# Shaping a minibinder against a UPF0235 protein

A histidine, set in a loop between a glycine and a threonine, marks one end of a binding site on the UPF0235 protein DCY54_05825 from Chlamydiota. Nearby strands add a mixture of basic and hydrophobic side chains. Every structure and binding outcome here comes from computational prediction, and none has been measured.

The target sequence, which may be one domain of the protein: MTILVVKVTAQASHHSFVSWDQKMLRVRLKAAPEKGQANAALLIYLSRMLGIPRQAIEMTRGHTSRVKYLKIDGVSREALSERIEKSLSLESHQK

The starting design, an 85-residue minibinder: QNFSYLPIRVRAQGRLYSIEFDRKKVKSLKKLERLQRKLQKALEEMEEYGPKVMEEEDNKDLIRDLVQQIGGLPGISFEVIPENQ

Computed backbone of the complex, before any changes:
């Protein structure tokens, strides 16, 4: 099990990975800042971008915070970091 | 209003926060002491996984969320206390 810390900026023009510093993934979401919608959108987006089943991602802290703490099952921290970096590379090529 | 006699203090990301509660929602000093201990422990655990630097408003949001999660106490207010003052 791996903990992923994500900071979310809502009301963006599109979903995107912004940056990764080995400790926090910064993400922009198209969704409105209403907490339930943003949280659901985040989990769906991360599941798709990182290739992780949605049921393997659990938000443990930060439900009403811009900073979210997610428990990821079945992916090592090293593998998670590699997937994040790959997704960031694809974002820079204007996916 | 004398709610100041019930503030609890927690440290997050090198900042000290004073947290005030609605007295109608918290009537026991033992409850506040337990909450402070649990909150501090949770924040220390979250610091292990989080970044070296986090914005003050992010800390406040996390603290507010944890207070709700651990103590079930919505609607808190708090103030940042300078560390070396």
């Amino acid at each position: 099990m791996t903990i992923l810390v994500v900071k979310v900026t809502a009301q963006a023009s599109h979903h995107s990975f912004v940056s990764w510093d080995q400790k926090m993934l910064r993400v922009r979401l198209k969704a409105a800042p209403e907490k339930g919608q943003a949280n659901a959108a985040l989990l769906i987006y991360l599941s798709r971008m990182l290739g992780i089943p949605r049921q393997a991602i659990e938000m443990t802290r930060g439900h009403t915070s811009r900073v979210k703490y997610l428990k990821i099952d079945g992916v090592s921290r090293e593998a998670l970091s590699e997937r994040i970096e790959k997704s960031l590379s694809l974002e820079s090529h204007q996916k | 209003q004398n709610f100041s006699y019930l503030p609890i203090r927690v440290r997050a990301q090198g900042r000290l926060y004073s947290i005030e509660f609605d007295r109608k929602k918290v009537k026991s000093l033992k409850k506040l002491e337990r909450l402070q201990r649990k909150l501090q422990k949770a924040l220390e655990e979250m610091e292990e996984y989080g970044p070296k630097v986090m914005e003050e408003e992010d800390n406040k949001d996390l603290i507010r969320d944890l207070v709700q999660q651990i103590g079930g106490l919505p609607g808190i207010s708090f103030e940042v206390i300078p560390e070396n003052q």

In the starting model, the binder's helix 1 rests M46 against the target's R61 and Y69, and the following loop reaches the target's I3, K7, K23 and M24. Helix 2 lies along the target's T60 to Y69 stretch, which includes that histidine, H63. Substitutions always refer to the binder, and each variant is built on the current lead, the best design so far.

## Helix 2 and the loop before it

D61L and L62F, when placed in the starting design, shift predicted binding sharply for the worse. The binder's D61 touches target S65 and forms a salt bridge with target R66, while its L62 nestles against target S65, V67 and Y69. Leucine cannot supply the charge, and phenylalanine may be too bulky for the space. The variant has no reliable bound structure to distinguish these explanations, and it is dropped.

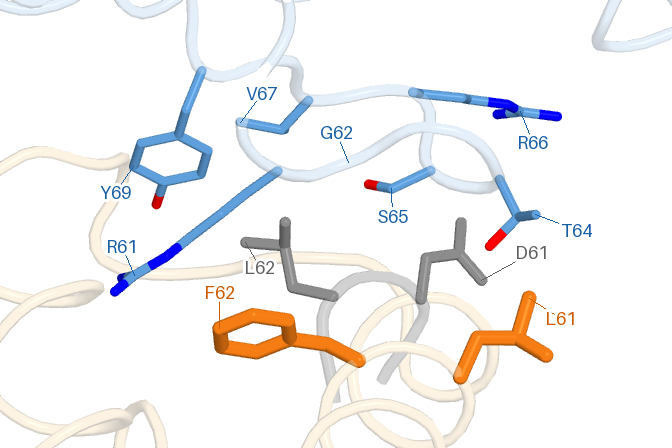
D61L and L62F near target S65, R66, V67 and Y69, with old side chains in gray, new ones in orange and target residues in blue. Only one of the repeated predictions is pictured each time, with dashes for its possible hydrogen bonds; only those that persist from model to model count as bonds in the text.

G50E with D58E: a much worse binder, by prediction. The binder's loop residue G50 only brushes target V5, K23 and Y69, whereas D58 in helix 2 pairs with target K7 and R66 and touches V67. Glutamate keeps the charge at 58 but carries it farther out, and at 50 it adds a side chain where there was none. Either could spoil the fit, but the model cannot place this variant with any certainty.

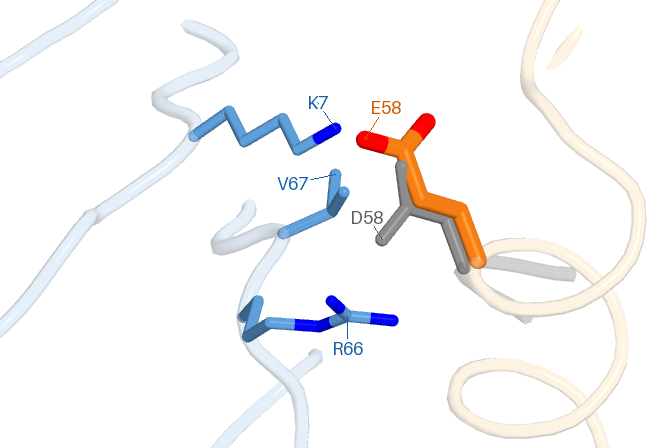
D58E, overlaid on the earlier design's pose, beside target K7, R66 and V67.

Benchmarked against the starting design, the M54L and N59K variant ranks higher for predicted binding. In the binder's loop, M54 lies against target M24 and V67, which the shorter leucine merely grazes. Position 59 in helix 2 makes no lasting contact with either side chain. Nearby, target R66 gains a salt bridge to binder E55 and loses the one to D61, while binder D58 fits less closely against target K7. The rearranged charge pairs may help, though neither substitution can be credited alone. This variant becomes the current lead.

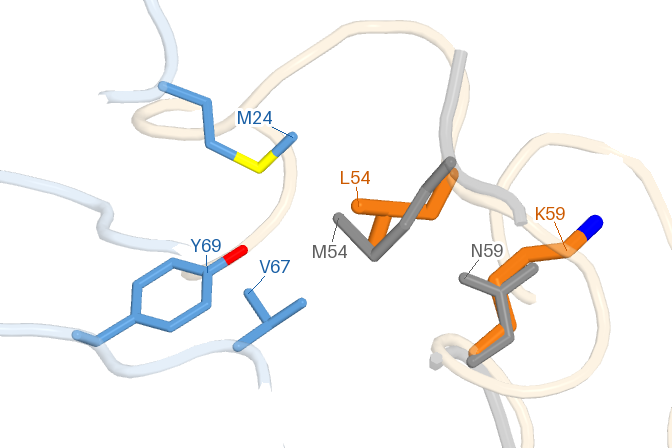
M54L and N59K, shown with target M24, V67 and Y69.

## The two helices and their connecting loop

Looking at A42N with M46H, both in helix 1, the predicted binding verdict is strongly unfavorable. Position 42 skims target R61 before and after. Histidine at 46 still lies against target R61 and Y69 and adds a hydrogen bond to R61, but the backbone hydrogen bond from 46 to Y69 disappears, as does the bond from binder Q69 to R61. A flexible, nonpolar methionine may suit this surface better than a polar ring. A new hydrogen bond is evidently no guarantee of progress, and the pair is set aside.

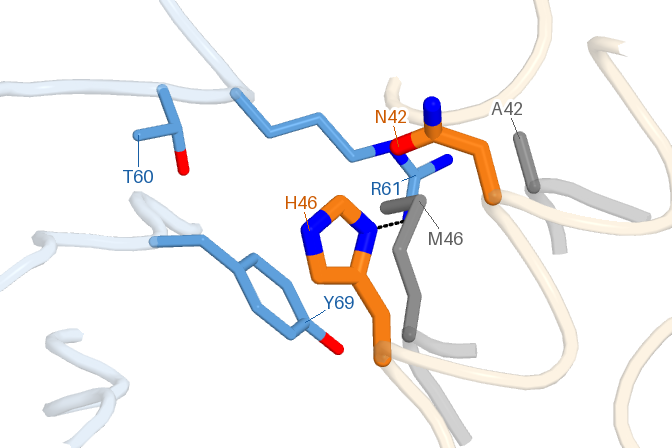
M46H and A42N next to target T60, R61 and Y69.

When P51D and D65N are introduced into the current lead, predicted binding is greatly weakened, and no dependable complex emerges. The binder's P51 rests on target M24, a nonpolar contact that aspartate is poorly suited to make. Its D65 accepts hydrogen bonds from the backbone of target G62, H63 and T64, and also bonds to the T64 side chain. A carboxylate is a natural partner for such a run of backbone NH groups, whereas asparagine replaces one accepting oxygen with a donor. Either loss could be responsible.

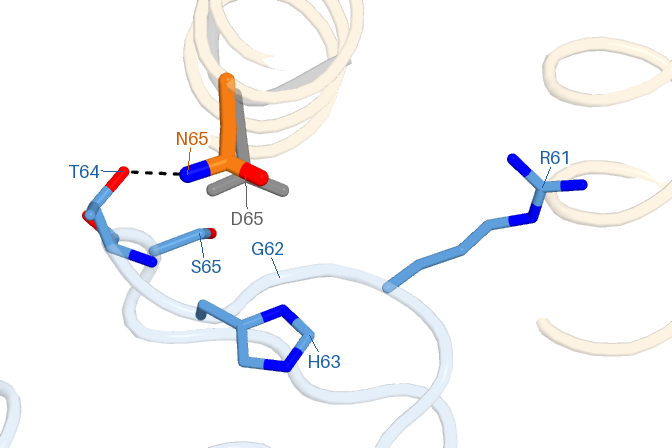
D65N at the target loop of G62, H63, T64 and S65.

D61E and L62V, when placed in the current lead, leave predicted binding about where it was. The binder's D61 now only grazes target S65, but the longer glutamate settles against it, bonds to the backbone of target R66 and pairs with its charge. Valine at 62 keeps target V67 while losing S65 and Y69. Elsewhere, binder P51, D58 and D65 draw closer to target K23, K7 and T64, respectively, while binder E55 gives up R66 and M46 loses its backbone bond to Y69. Gains and losses appear to cancel, so the lead is unchanged.

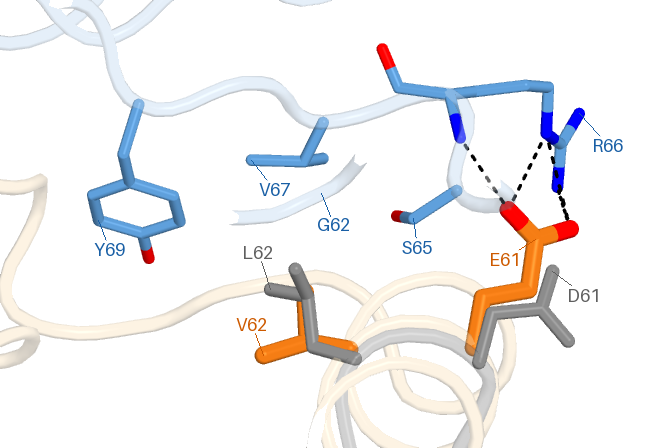
L62V and D61E facing target S65, R66, V67 and Y69.

E48K with V53N: a better binder, according to the model. The backbone of E48, at the end of helix 1, hydrogen-bonds to target K23, while the lysine holds no persistent contact. Loop position 53 stays clear of the target in both forms. Binder P51 regains contact with target K23, and M46 loses its backbone bond to target Y69. These contacts do not readily explain the gain, though a subtle reshaping of the loop is possible. Both substitutions join M54L and N59K in the current lead.

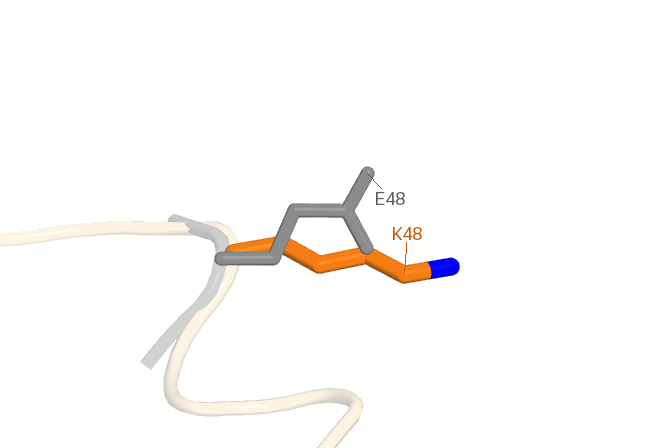
E48K, with no target residue close enough to be drawn.

Benchmarked against the current lead, the G50E and D58N variant ranks far lower for predicted binding. Asparagine matches the size of binder D58 but cannot form its salt bridges with target K7 and R66. Glutamate again replaces G50, which lightly touches target V5 and K23. The model finds no convincing way to dock the variant. Because G50E accompanies both changes at 58, it could account for both setbacks, and the need for aspartate remains unproven.

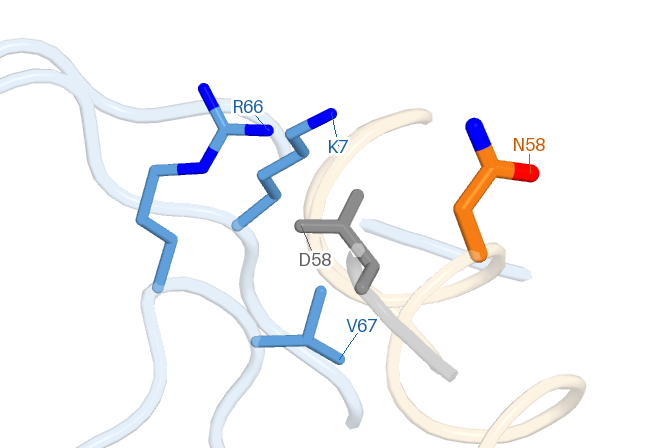
D58N, overlaid on the earlier design's pose, beside target K7, R66 and V67.

## The binder's framework and its polar contacts

Looking at I76P with I81V, the predicted binding verdict is neutral. Proline stiffens a binder loop, and valine trims a methyl group from strand 3. Neither position engages the target before or after, which probably explains the result, and the lead stays as it is.

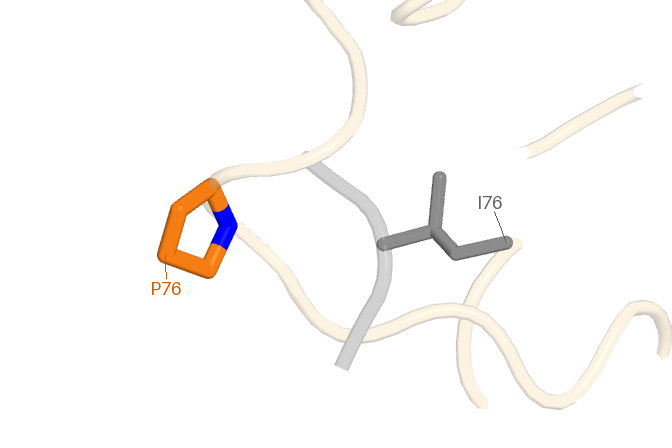
I76P, with the old binder overlaid on the new pose and no target residue near enough to show.

When K41A and I76P are introduced into the current lead, predicted binding is essentially unchanged. Alanine removes a charge from helix 1, but like the lysine it has no regular partner on the target, and neither does position 76. The pair is not kept.

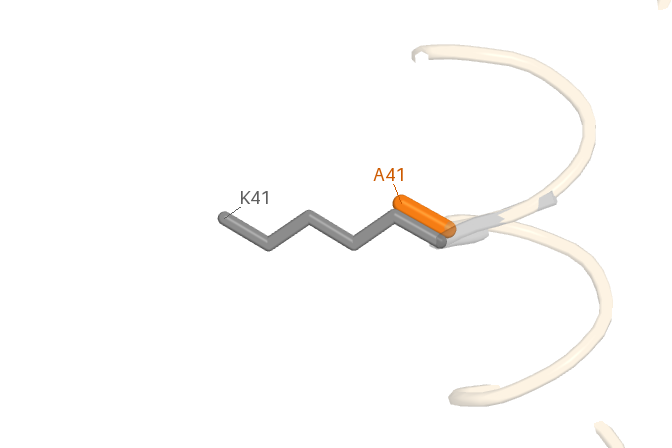
K41A, with no target residue within drawing range.

D61N and D65N, when placed in the current lead, shift predicted binding steeply downward and leave no trustworthy pose. Both neutralize acids in helix 2. Binder D61 has only a glancing contact with target S65, whereas D65 grips the target's G62 to T64 loop. D65N now features in two severe setbacks, making it the likelier cause, although it is never tested alone.

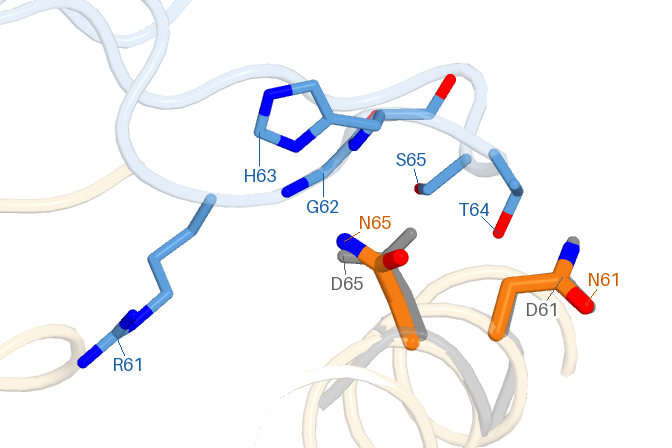
D65N and D61N, overlaid on the earlier design's pose, along target R61, G62, H63, T64 and S65.

K30R with L39I: no real change in predicted binding. These conservative helix 1 swaps preserve charge and hydrophobic character, and neither position meets the target. A hydrogen bond appears between binder Q68 and target T64, but it brings no evident benefit and the variant is not adopted.

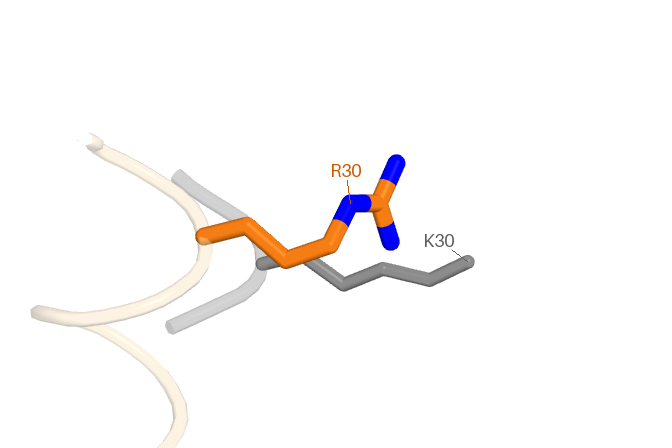
K30R, with no target residue nearby to draw.

## The interface edges and surrounding positions

Benchmarked against the current lead, the Y49F and Q69W variant ranks lower for predicted binding. Phenylalanine at loop position 49 keeps the tyrosine's contact with target I3. In helix 2, binder Q69 hydrogen-bonds to the backbone of target T60 and to R61, and tryptophan gives up those bonds to lean on target H63. That exchange is the more plausible cause, since a large ring cannot reproduce the bonding pattern of a slender amide. Neither change is retained.

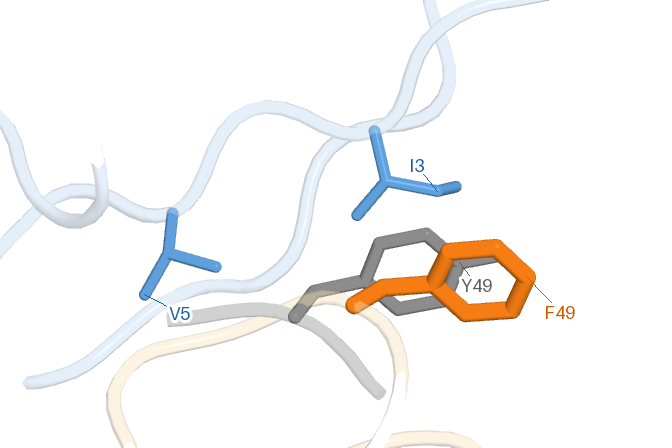
Y49F beside target I3 and V5.

Looking at E20R with I81V, the modelled binding verdict is neutral. The charge reversal in the binder's strand 2 creates no contact with the target, and position 81 in strand 3 again makes none. The lead stands.

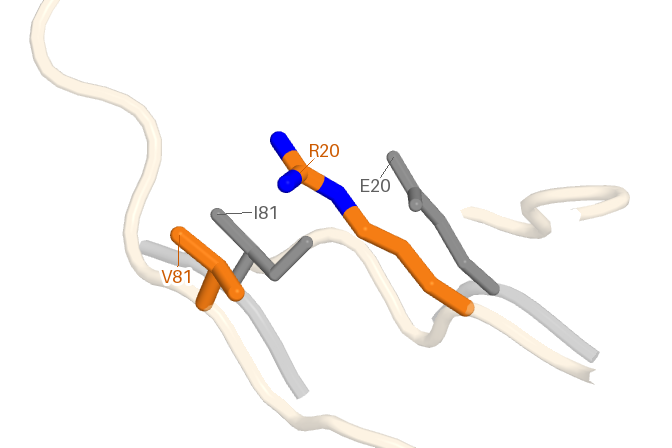
E20R and I81V, with no target residue close enough to appear.

When L73Y and I76P are introduced into the current lead, expected binding remains much the same. Both are loop positions beyond helix 2, and even the larger tyrosine finds no stable hold on the target. They are left out.

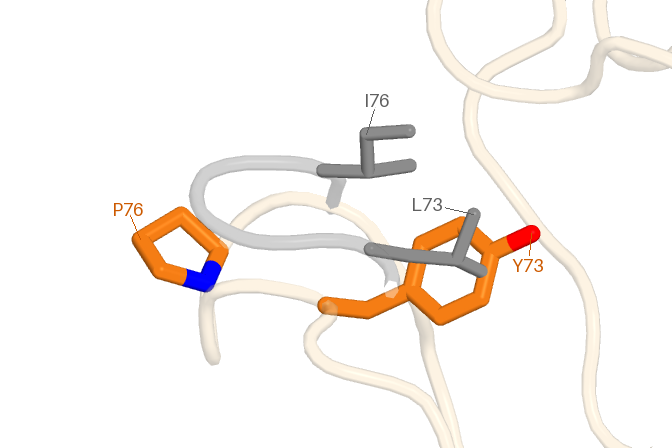
L73Y and I76P, with no target residue in range.

L6E and I81V, when placed in the current lead, leave computed binding roughly where it was. The target site is rich in basic residues, but the new acid, in the binder's N-terminal loop, reaches none of them. Position 81 also remains uninvolved, and the lead is retained.

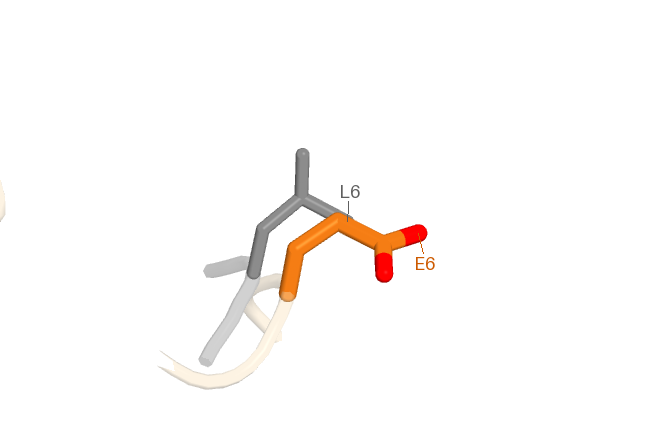
L6E, with no target residue near enough to include.

Y5E with K41A: no appreciable change in predicted binding. These substitutions, in the N-terminal loop and helix 1, make the binder more negative without touching the target. Extra negative charge away from the interface seems to offer little, so neither is carried forward.

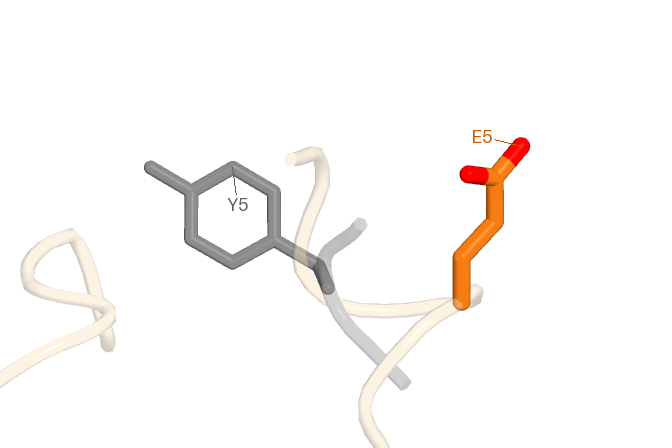
Y5E, with the old binder overlaid on the new pose and no target residue close enough to show.

Benchmarked against the current lead, the M46Y and G50W variant ranks far lower for predicted binding. Tyrosine replaces the pliable methionine lying against target R61 and Y69, and tryptophan replaces the glycine that skims target V5 and K23. Crowding, or the loss of glycine's backbone freedom, could explain the result, but there is no credible bound model to inspect. The variant is discarded.

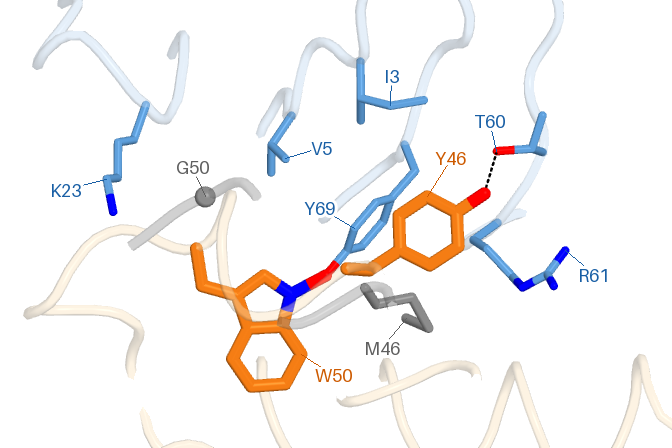
M46Y and G50W among target I3, V5, K23, R61 and Y69.

## The interface as a whole

The best design overall carries E48K, V53N, M54L and N59K. It is predicted to bind far better than the starting design, and its interface is modelled with confidence.

Its sequence: QNFSYLPIRVRAQGRLYSIEFDRKKVKSLKKLERLQRKLQKALEEMEKYGPKNLEEEDKKDLIRDLVQQIGGLPGISFEVIPENQ

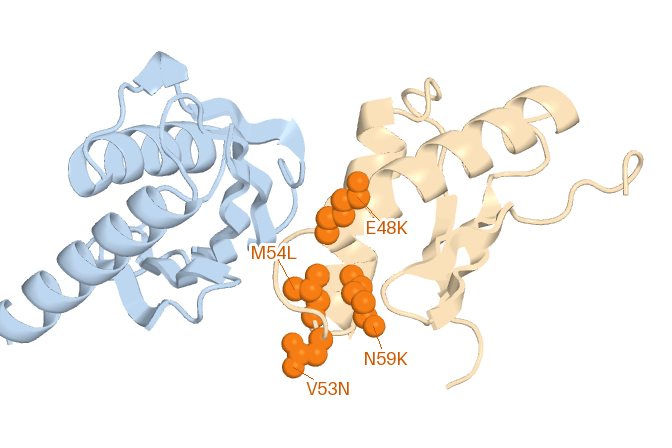
The final complex, with the target in pale blue, the binder in pale orange and side chains that differ from the start as orange spheres.

The predictions favor acids placed directly against the target's donors and positive charges: binder D65 at the G62 to T64 loop, and binder E55 and D58 at K7 and R66. They also favor glutamine at binder position 69 for bonding to target T60 and R61. The nonpolar contacts come from binder M46 and L66 against target R61, M46 and L62 against target Y69, L62 against target V67, P51 against target K23 and M24, and an aromatic ring at 49 against target I3.

The gains come from changes bordering these contacts, while the more remote changes make little predicted difference. Glycine at binder position 50 is best kept, as every variant replacing it fares badly. The predictions also argue against rings at 46, 62 and 69 and against neutralizing 58 or 65. Since substitutions always come in pairs, each of these cautions is an inference, but together they point to a target that prefers well-placed acids and moderately sized nonpolar side chains to added bulk.